# A nanobody against a DNA repair protein from Gammaproteobacteria

The surface that this nanobody covers is formed by two helical stretches of a gammaproteobacterial DNA repair protein and the loops beside them. It combines hydrophobic side chains with charged residues and accessible backbone groups.

Target: MESQLTASEVFSNPTTVKQYCQLQISLERDEHFCCLFLNTRHSLISFERLFRGTVDGASVYPRVVVRRCLELNASAVIFTHNHPSGIAEPSRDDATITRRLKDALALIDVRVLDHIVVGTGGTTSMAEQGLL

Starting nanobody: QVQLVESGGGLVQPGGSLRLSCAASGFIDEIASMGWYRQAPGKQRELVARFIAGRPPKYADSVKGRFTISGDNAKNTVYLQMNSLKPEDTAVYYCNAFVLYDDPEIDLPDYWGQGTQVTVSS

Structure prediction before any mutation:
Amino acid sequence: MESQLTASEVFSNPTTVKQYCQLQISLERDEHFCCLFLNTRHSLISFERLFRGTVDGASVYPRVVVRRCLELNASAVIFTHNHPSGIAEPSRDDATITRRLKDALALIDVRVLDHIVVGTGGTTSMAEQGLL
Amino acid sequence: QVQLVESGGGLVQPGGSLRLSCAASGFIDEIASMGWYRQAPGKQRELVARFIAGRPPKYADSVKGRFTISGDNAKNTVYLQMNSLKPEDTAVYYCNAFVLYDDPEIDLPDYWGQGTQVTVSS
Repeated sequence: MESQLTASEVFSNPTTVKQYCQLQISLERDEHFCCLFLNTRHSLISFERLFRGTVDGASVYPRVVVRRCLELNASAVIFTHNHPSGIAEPSRDDATITRRLKDALALIDVRVLDHIVVGTGGTTSMAEQGLL
Repeated sequence: QVQLVESGGGLVQPGGSLRLSCAASGFIDEIASMGWYRQAPGKQRELVARFIAGRPPKYADSVKGRFTISGDNAKNTVYLQMNSLKPEDTAVYYCNAFVLYDDPEIDLPDYWGQGTQVTVSS
């Protein structure tokens, strides 16, 4: 029985997404870049912590995300990462890497739905800020 | 590093058929996707069809039901079967491959062929 194929989570509500991401990584001491891999119905296939350390072009590798999408047969993704500072404001580097990931995933027909930046007391959706 | 060789273009009457093929060679770790784009004179290049092994193909609306993309992973080759051709399908058809490399110093390259002309004319 594959435990990763549970139907317990459907991420069609932005509030649910933010709360899930906050629960997963808000207390982490280091930066973690994570991906929610979703099927065509936007149900969670897998939540994975893909990279550790500063989120930028030197530490986030789009090829890893592309491969994982193919392996999991994902149709969409949501990115999330935490700021150990506690501040949930997206950086310029966050926007740059998100665009690169979006461009790469378009070549395999995978949609980037959002990127949730997680601080100590709150979250910010990059989609809601027009940063996708 | 990667070469894409298209073949199968040509002149055909409306309602006819052609089969394009594209073979990838060179330094290839993994092909994430392959596909066909086309560019008619005075128009922008557009996606025609995209093949990803193990997934349903994607097609432009203008070719759905008439064109079929398929792949042979063992040969790093994709094919485009074009049926019920119309004058509006006249264009240069370009093969595209999105290749993944393990080496982090290699940017995310996609590769393009030189193109093959398809002309649908009476």

Residues are numbered sequentially along each chain, not by an antibody convention. One stretch of the target runs from Tyr61 to Ala74, and the other includes Leu107, Ile108 and Asp109. All structures and binding outcomes here are computed, and none has been measured. Each mutant is made from and compared with the reference, the best design up to that point.

## 1. Ala32Ser and Leu108Arg

The binder's Ala32, in CDR1, grazes target Leu70 and Ile108, while its Leu108, in CDR3, rests against target Pro62 and Arg63. Changing both is predicted to be very harmful, and no reliable pose emerges. An arginine beside the target's Arg63 may be repelled, though the serine could also be responsible.

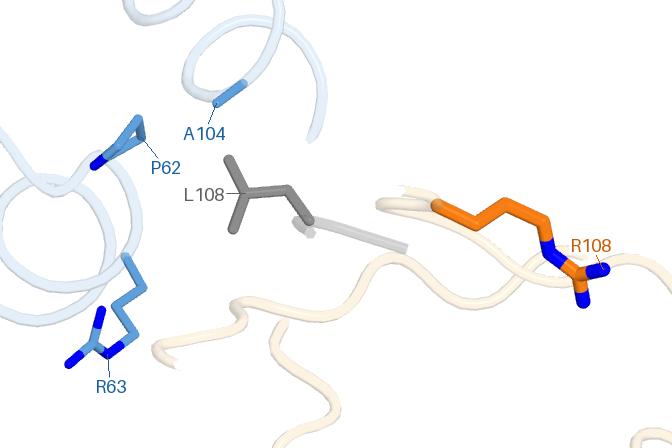
Leu108Arg is overlaid on the reference pose near target Pro62, Arg63 and Ala104, with the old side chain gray, the new one orange and target residues blue. Each close-up shows one of several predicted models, with close polar atoms joined by dashes; the discussion ignores those that don't recur across predictions.

## 2. Ser33Asn

Binder Ser33, in CDR1, hydrogen-bonds to the backbone of target Leu107. With asparagine there, computed binding goes down sharply, leaving no dependable pose. Asparagine can also donate a hydrogen bond, but its larger amide probably does not fit where the hydroxyl does.

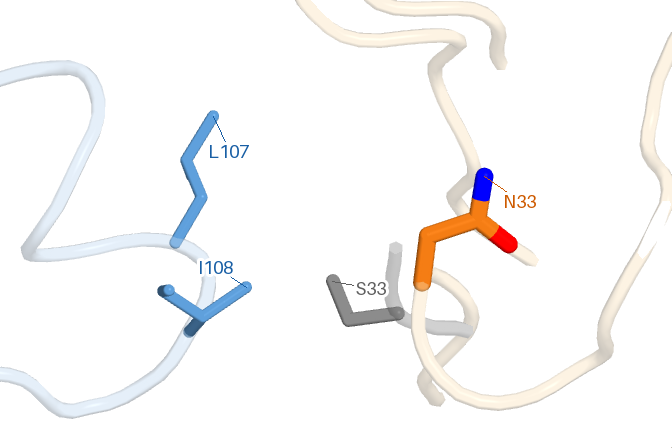
Ser33Asn is overlaid on the reference pose beside target Leu107 and Ile108.

## 3. Pro104Glu and Leu108Ala

In CDR3, Pro104 lies against target Tyr61, and Leu108 against target Pro62 and Arg63. The pair of mutations is predicted to boost binding, and this mutant becomes the reference. Glu104 only brushes target Tyr61 and Arg63, while Ala108 keeps the contact with Arg63. Added negative charge or reduced bulk may suit this arginine-bearing patch, but the two effects cannot be separated.

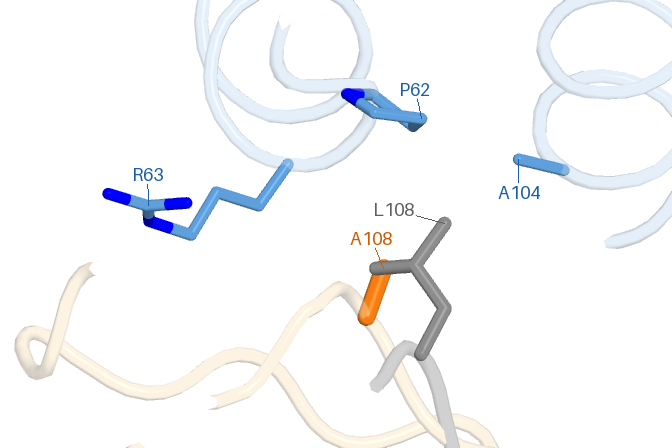
Leu108Ala is shown with target Pro62, Arg63 and Ala104.

## 4. Phe98Trp and Ala108Tyr

Phe98 of CDR3 sits on a hydrophobic patch of target Val66, Ala104, Leu107 and Ile108, and binder Ala108 meets target Arg63. Enlarging both is predicted to diminish binding greatly. The complex cannot be modelled with confidence, and crowding at either position is a plausible cause.

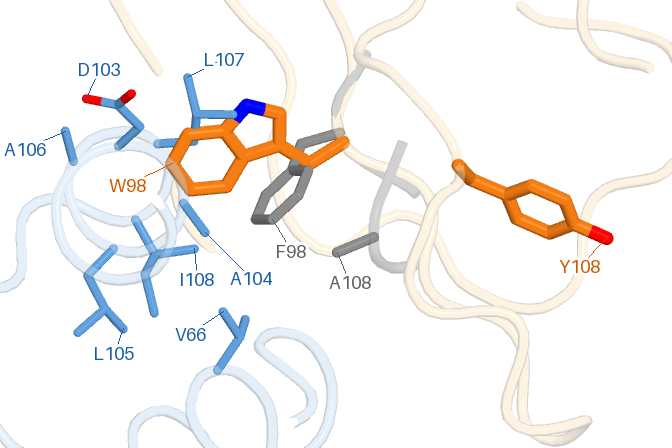
Phe98Trp and Ala108Tyr are overlaid on the reference pose near target Val66, Ala104, Leu107 and Ile108.

## 5. Ala32Arg and Glu104Gln

Both binder residues make only light contact, Ala32 with target Leo70 and Ile108, and Glu104 with target Tyr61 and Arg63. Computed binding falls steeply, and the pose becomes uncertain. Arginine may be too large for position 32, and both mutations make the binder more positive opposite the target's Arg63 and Arg67.

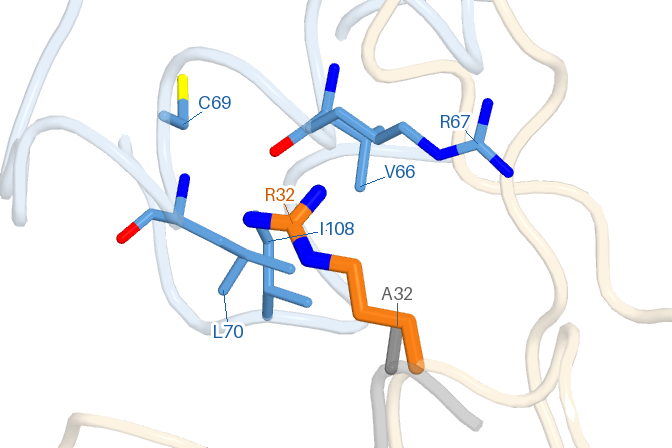
Ala32Arg is overlaid on the reference pose near target Val66, Arg67, Leu70 and Ile108.

## 6. Asp110Leu

Asp110 of CDR3 lies against target Leu107. Leucine in its place is predicted to be helpful and is carried forward. The contact partner is unchanged, so the gain probably comes from matching a hydrophobic target residue with a hydrocarbon side chain, avoiding the cost of partly burying a carboxylate.

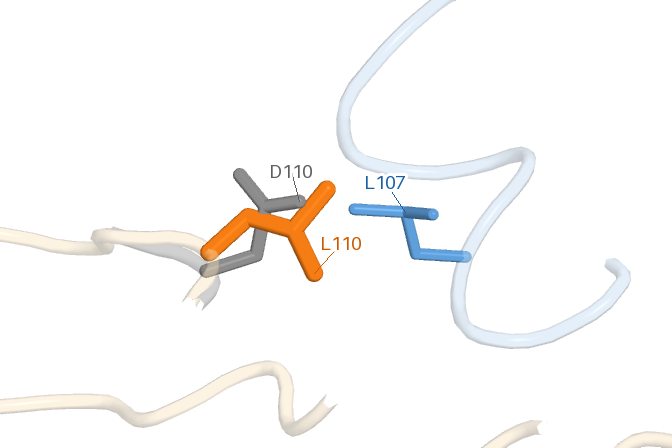
Asp110Leu is shown beside target Leu107.

## 7. Arg55Ile

Arg55 of CDR2 hydrogen-bonds to the backbone of target Ala74. Isoleucine here is predicted to be strongly harmful. It merely skims target Asn73, and farther away the salt bridge from binder Asp107 to target Arg63 disappears. This target loop seems to need a long hydrogen-bond donor, a role isoleucine cannot fill.

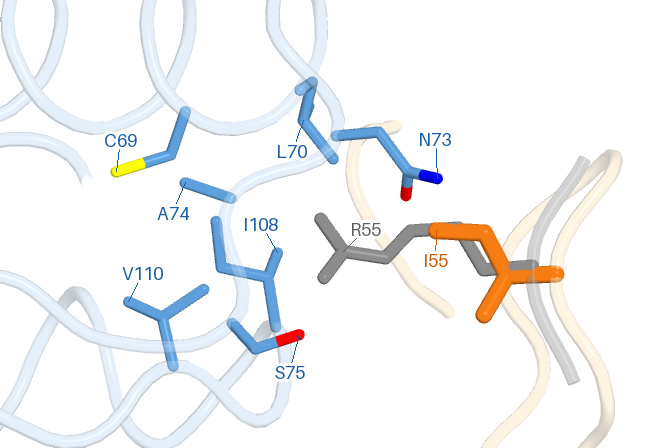
Arg55Ile is shown with target Cys69, Leu70, Asn73 and Ala74.

## 8. Ile52Met and Asp107Glu

Ile52 of CDR2 packs against target Ile108 and Asp109, while Asp107 of CDR3 forms salt bridges with target Arg63 and Arg100. Computed binding goes far down for this mutant. Met52 keeps the same partners and binder Arg55 gains a hydrogen bond to target Asn73, but Glu107 holds only Arg100. The longer acid may be misplaced for Arg63, although a cost from methionine cannot be excluded.

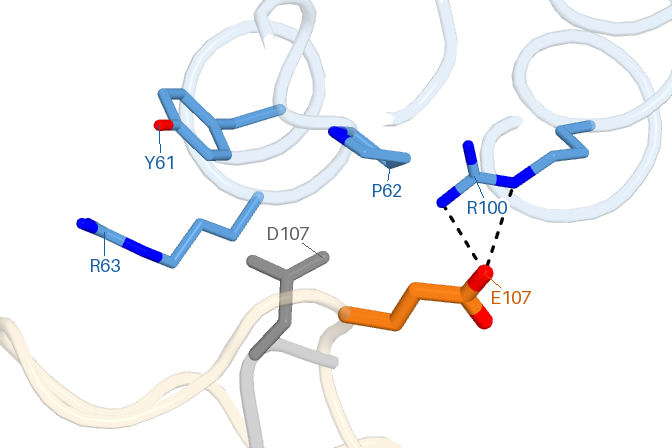
Asp107Glu is shown with target Tyr61, Pro62, Arg63 and Arg100.

## 9. Ala53Val

Ala53 of CDR2 has no lasting contact with the target. Valine is predicted to be harmless but brings no clear gain, so alanine stays. The new side chain just reaches target Leu70, apparently too lightly to matter.

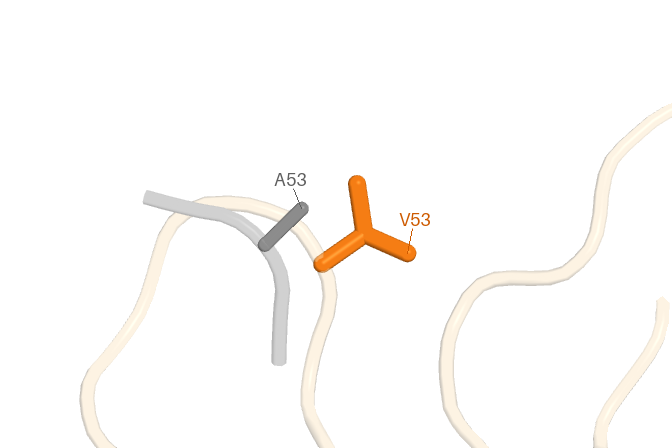
Ala53Val is shown with no target residue near enough to be drawn.

## 10. Ala108Tyr

Binder Ala108, now in light contact with target Arg63, is mutated on its own. Tyrosine is predicted to diminish binding severely, and no trustworthy pose is found. The ring probably fits poorly between CDR3 and the target. This mutation could account for the loss in mutant 4, leaving the effect of Phe98Trp unknown.

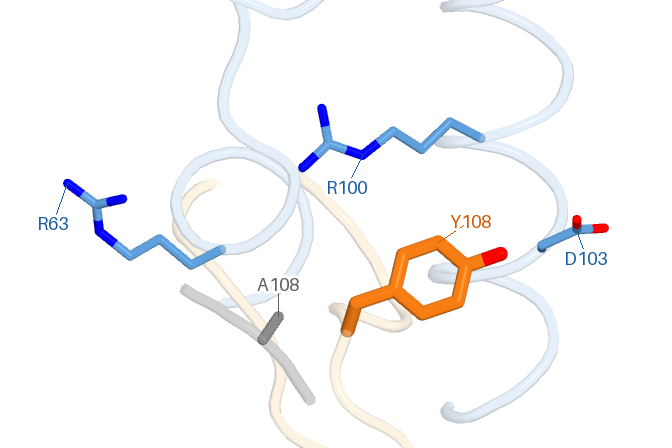
Ala108Tyr is overlaid on the reference pose near target Arg63, Arg100 and Asp103.

## 11. Ser33Phe

Binder Ser33 still hydrogen-bonds to the backbone of target Leu107. With phenylalanine, computed binding drops steeply and the binder has no settled placement. The ring adds bulk and cannot replace the hydroxyl's bond. Together with the asparagine result, this suggests a tight site suited to a small donor.

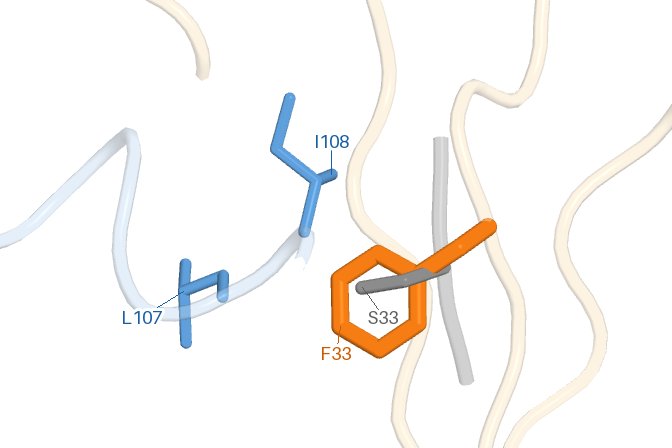
Ser33Phe is shown beside target Leu107 and Ile108.

## 12. Arg55Ile and Asp107Val

Binder Arg55 bonds to the backbone of target Ala74, and binder Asp107 pairs with target Arg63 and Arg100. Making both hydrophobic is predicted to be highly harmful, with no reliable pose. Valine cannot form the salt bridges, but Arg55Ile is already costly alone, so valine's share is unknown.

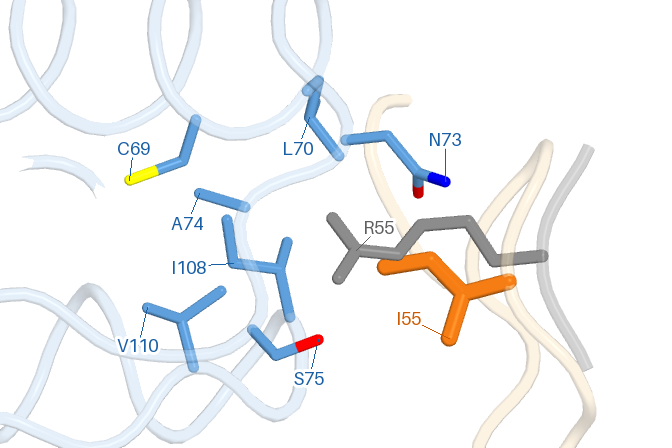
Arg55Ile is overlaid on the reference pose near target Cys69, Asn73 and Ala74.

## 13. Ala108Tyr and Leu110Tyr

In CDR3, Ala108 brushes target Arg63 and Leu110 rests on target Leu107. Computed binding goes down by a wide margin. Tyr108 reaches target Pro62 and Ala104, and Tyr110 stays on Leu107, but binder Asp107 loses its salt bridge to target Arg63. The bulk at position 108 may displace its acidic neighbor, so the new packing could come at the expense of a more useful interaction.

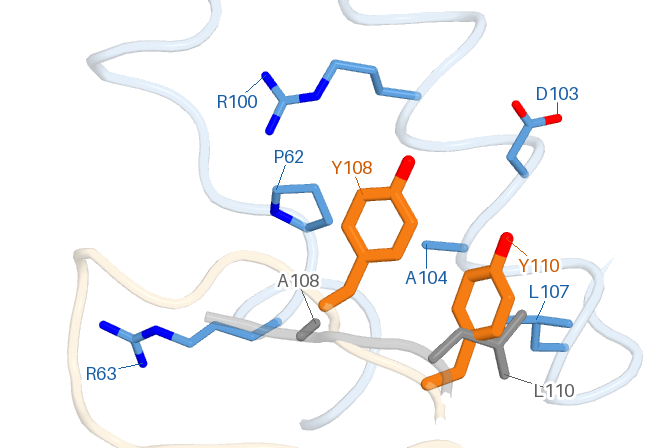
Ala108Tyr and Leu110Tyr are shown with target Pro62, Arg63, Ala104 and Leu107.

## 14. Val99Ile and Pro109Arg

Neither Val99 nor Pro109, both in CDR3, touches the target consistently. Together the mutations are predicted to boost binding, and both enter the reference. The new side chains also lack steady target contacts. Elsewhere, binder Arg55 gains a hydrogen bond to target Asn73, and binder Phe98 leaves target Ile108. Binder Asp107 now meets target Tyr61 but gives up target Arg100. These shifts do not clearly explain the gain, which may come from a change in loop shape.

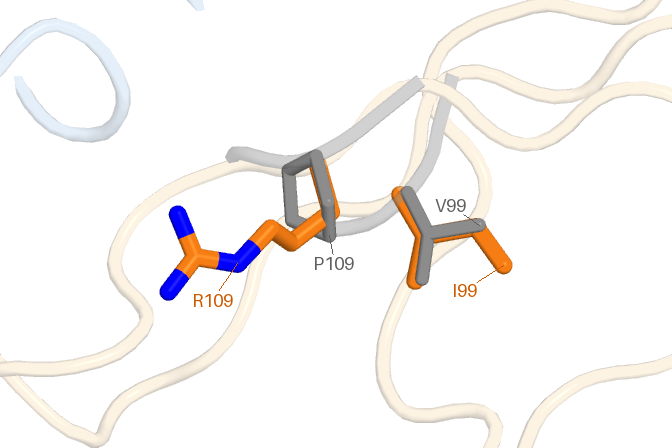
Val99Ile and Pro109Arg are shown with no target residue near enough to be drawn.

## 15. Arg55Lys and Ala108Met

Binder Arg55 now hydrogen-bonds to target Asn73 and the backbone of Cys69 and Ala74, while binder Ala108 grazes target Arg63. This mutant is predicted to be harmful, though more moderately than the earlier losses. Lys55 keeps only the bond to Asn73, and Met108 packs against target Pro62 and Ala104. Binder Phe98 regains target Ile108, and binder Asp107 leaves target Tyr61. Lysine probably cannot span the acceptors as arginine's broad guanidinium does, but methionine's bulk may also contribute.

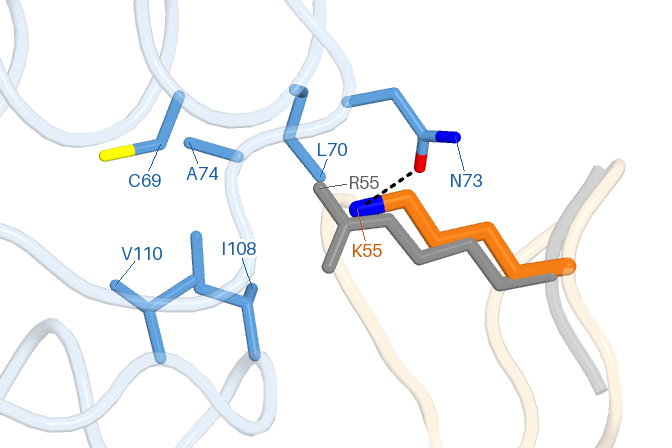
Arg55Lys is shown with target Cys69, Leu70, Asn73 and Ala74.

## 16. Leu100Arg and Asp102Ser

In CDR3, Leu100 lies across target Arg63, Val66 and Arg67, and Asp102 forms a salt bridge with Arg67. Replacing both is predicted to diminish binding greatly, and no credible pose remains. The mutant puts a positive charge among target arginines and removes a compensating acid, either of which could explain the loss.

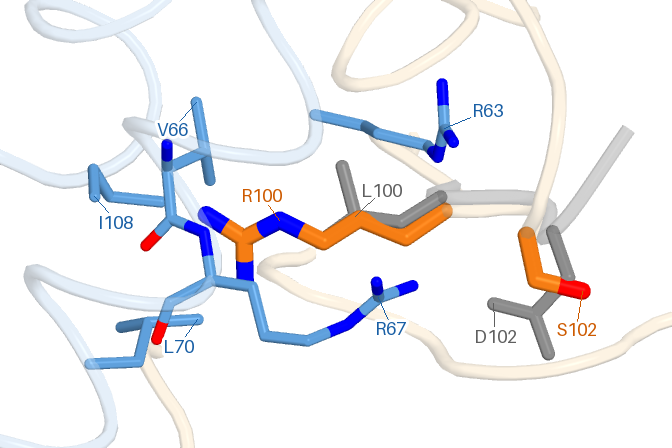
Leu100Arg and Asp102Ser are overlaid on the reference pose near target Arg63, Val66 and Arg67.

## What the target wants from a binder

The best design is mutant 14, which carries Val99Ile, Pro104Glu, Leu108Ala, Pro109Arg and Asp110Leu. Its interface is modelled with confidence, and its predicted binding is far better than that of the starting nanobody.

Final nanobody: QVQLVESGGGLVQPGGSLRLSCAASGFIDEIASMGWYRQAPGKQRELVARFIAGRPPKYADSVKGRFTISGDNAKNTVYLQMNSLKPEDTAVYYCNAFILYDDEEIDARLYWGQGTQVTVSS

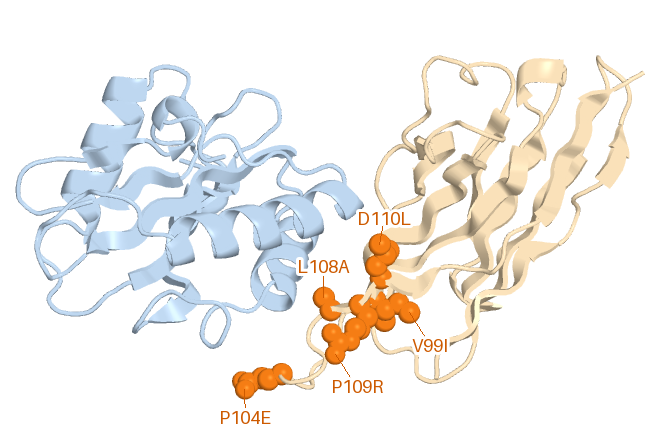
The final complex is shown with the target pale blue, the binder pale orange and the side chains that differ from the start as orange spheres.

The predictions favor a hydrophobic center with well-placed polar groups around it. Binder Phe98, Leu100, Ile52 and Leu110 cover target Val66, Leu107 and Ile108 between them, with leucine preferred to aspartate at binder position 110. Acids face the target's arginines: binder Glu30 and Asp102 pair with Arg67, and binder Asp107 with Arg63. Binder Arg50 and Lys58 in turn meet target Asp109. Several of these residues are never varied alone, so their roles rest mainly on the modelled contacts.

Target backbone groups appear to call for donors of the right size: a small serine at binder position 33 for Leu107, and a long arginine at 55 for Cys69 and Ala74. The predictions argue against enlarging Ser33, making Arg55 hydrophobic or placing a bulky ring at binder position 108. More tentatively, they also disfavor added positive charge directly opposite the target's Arg63 and Arg67.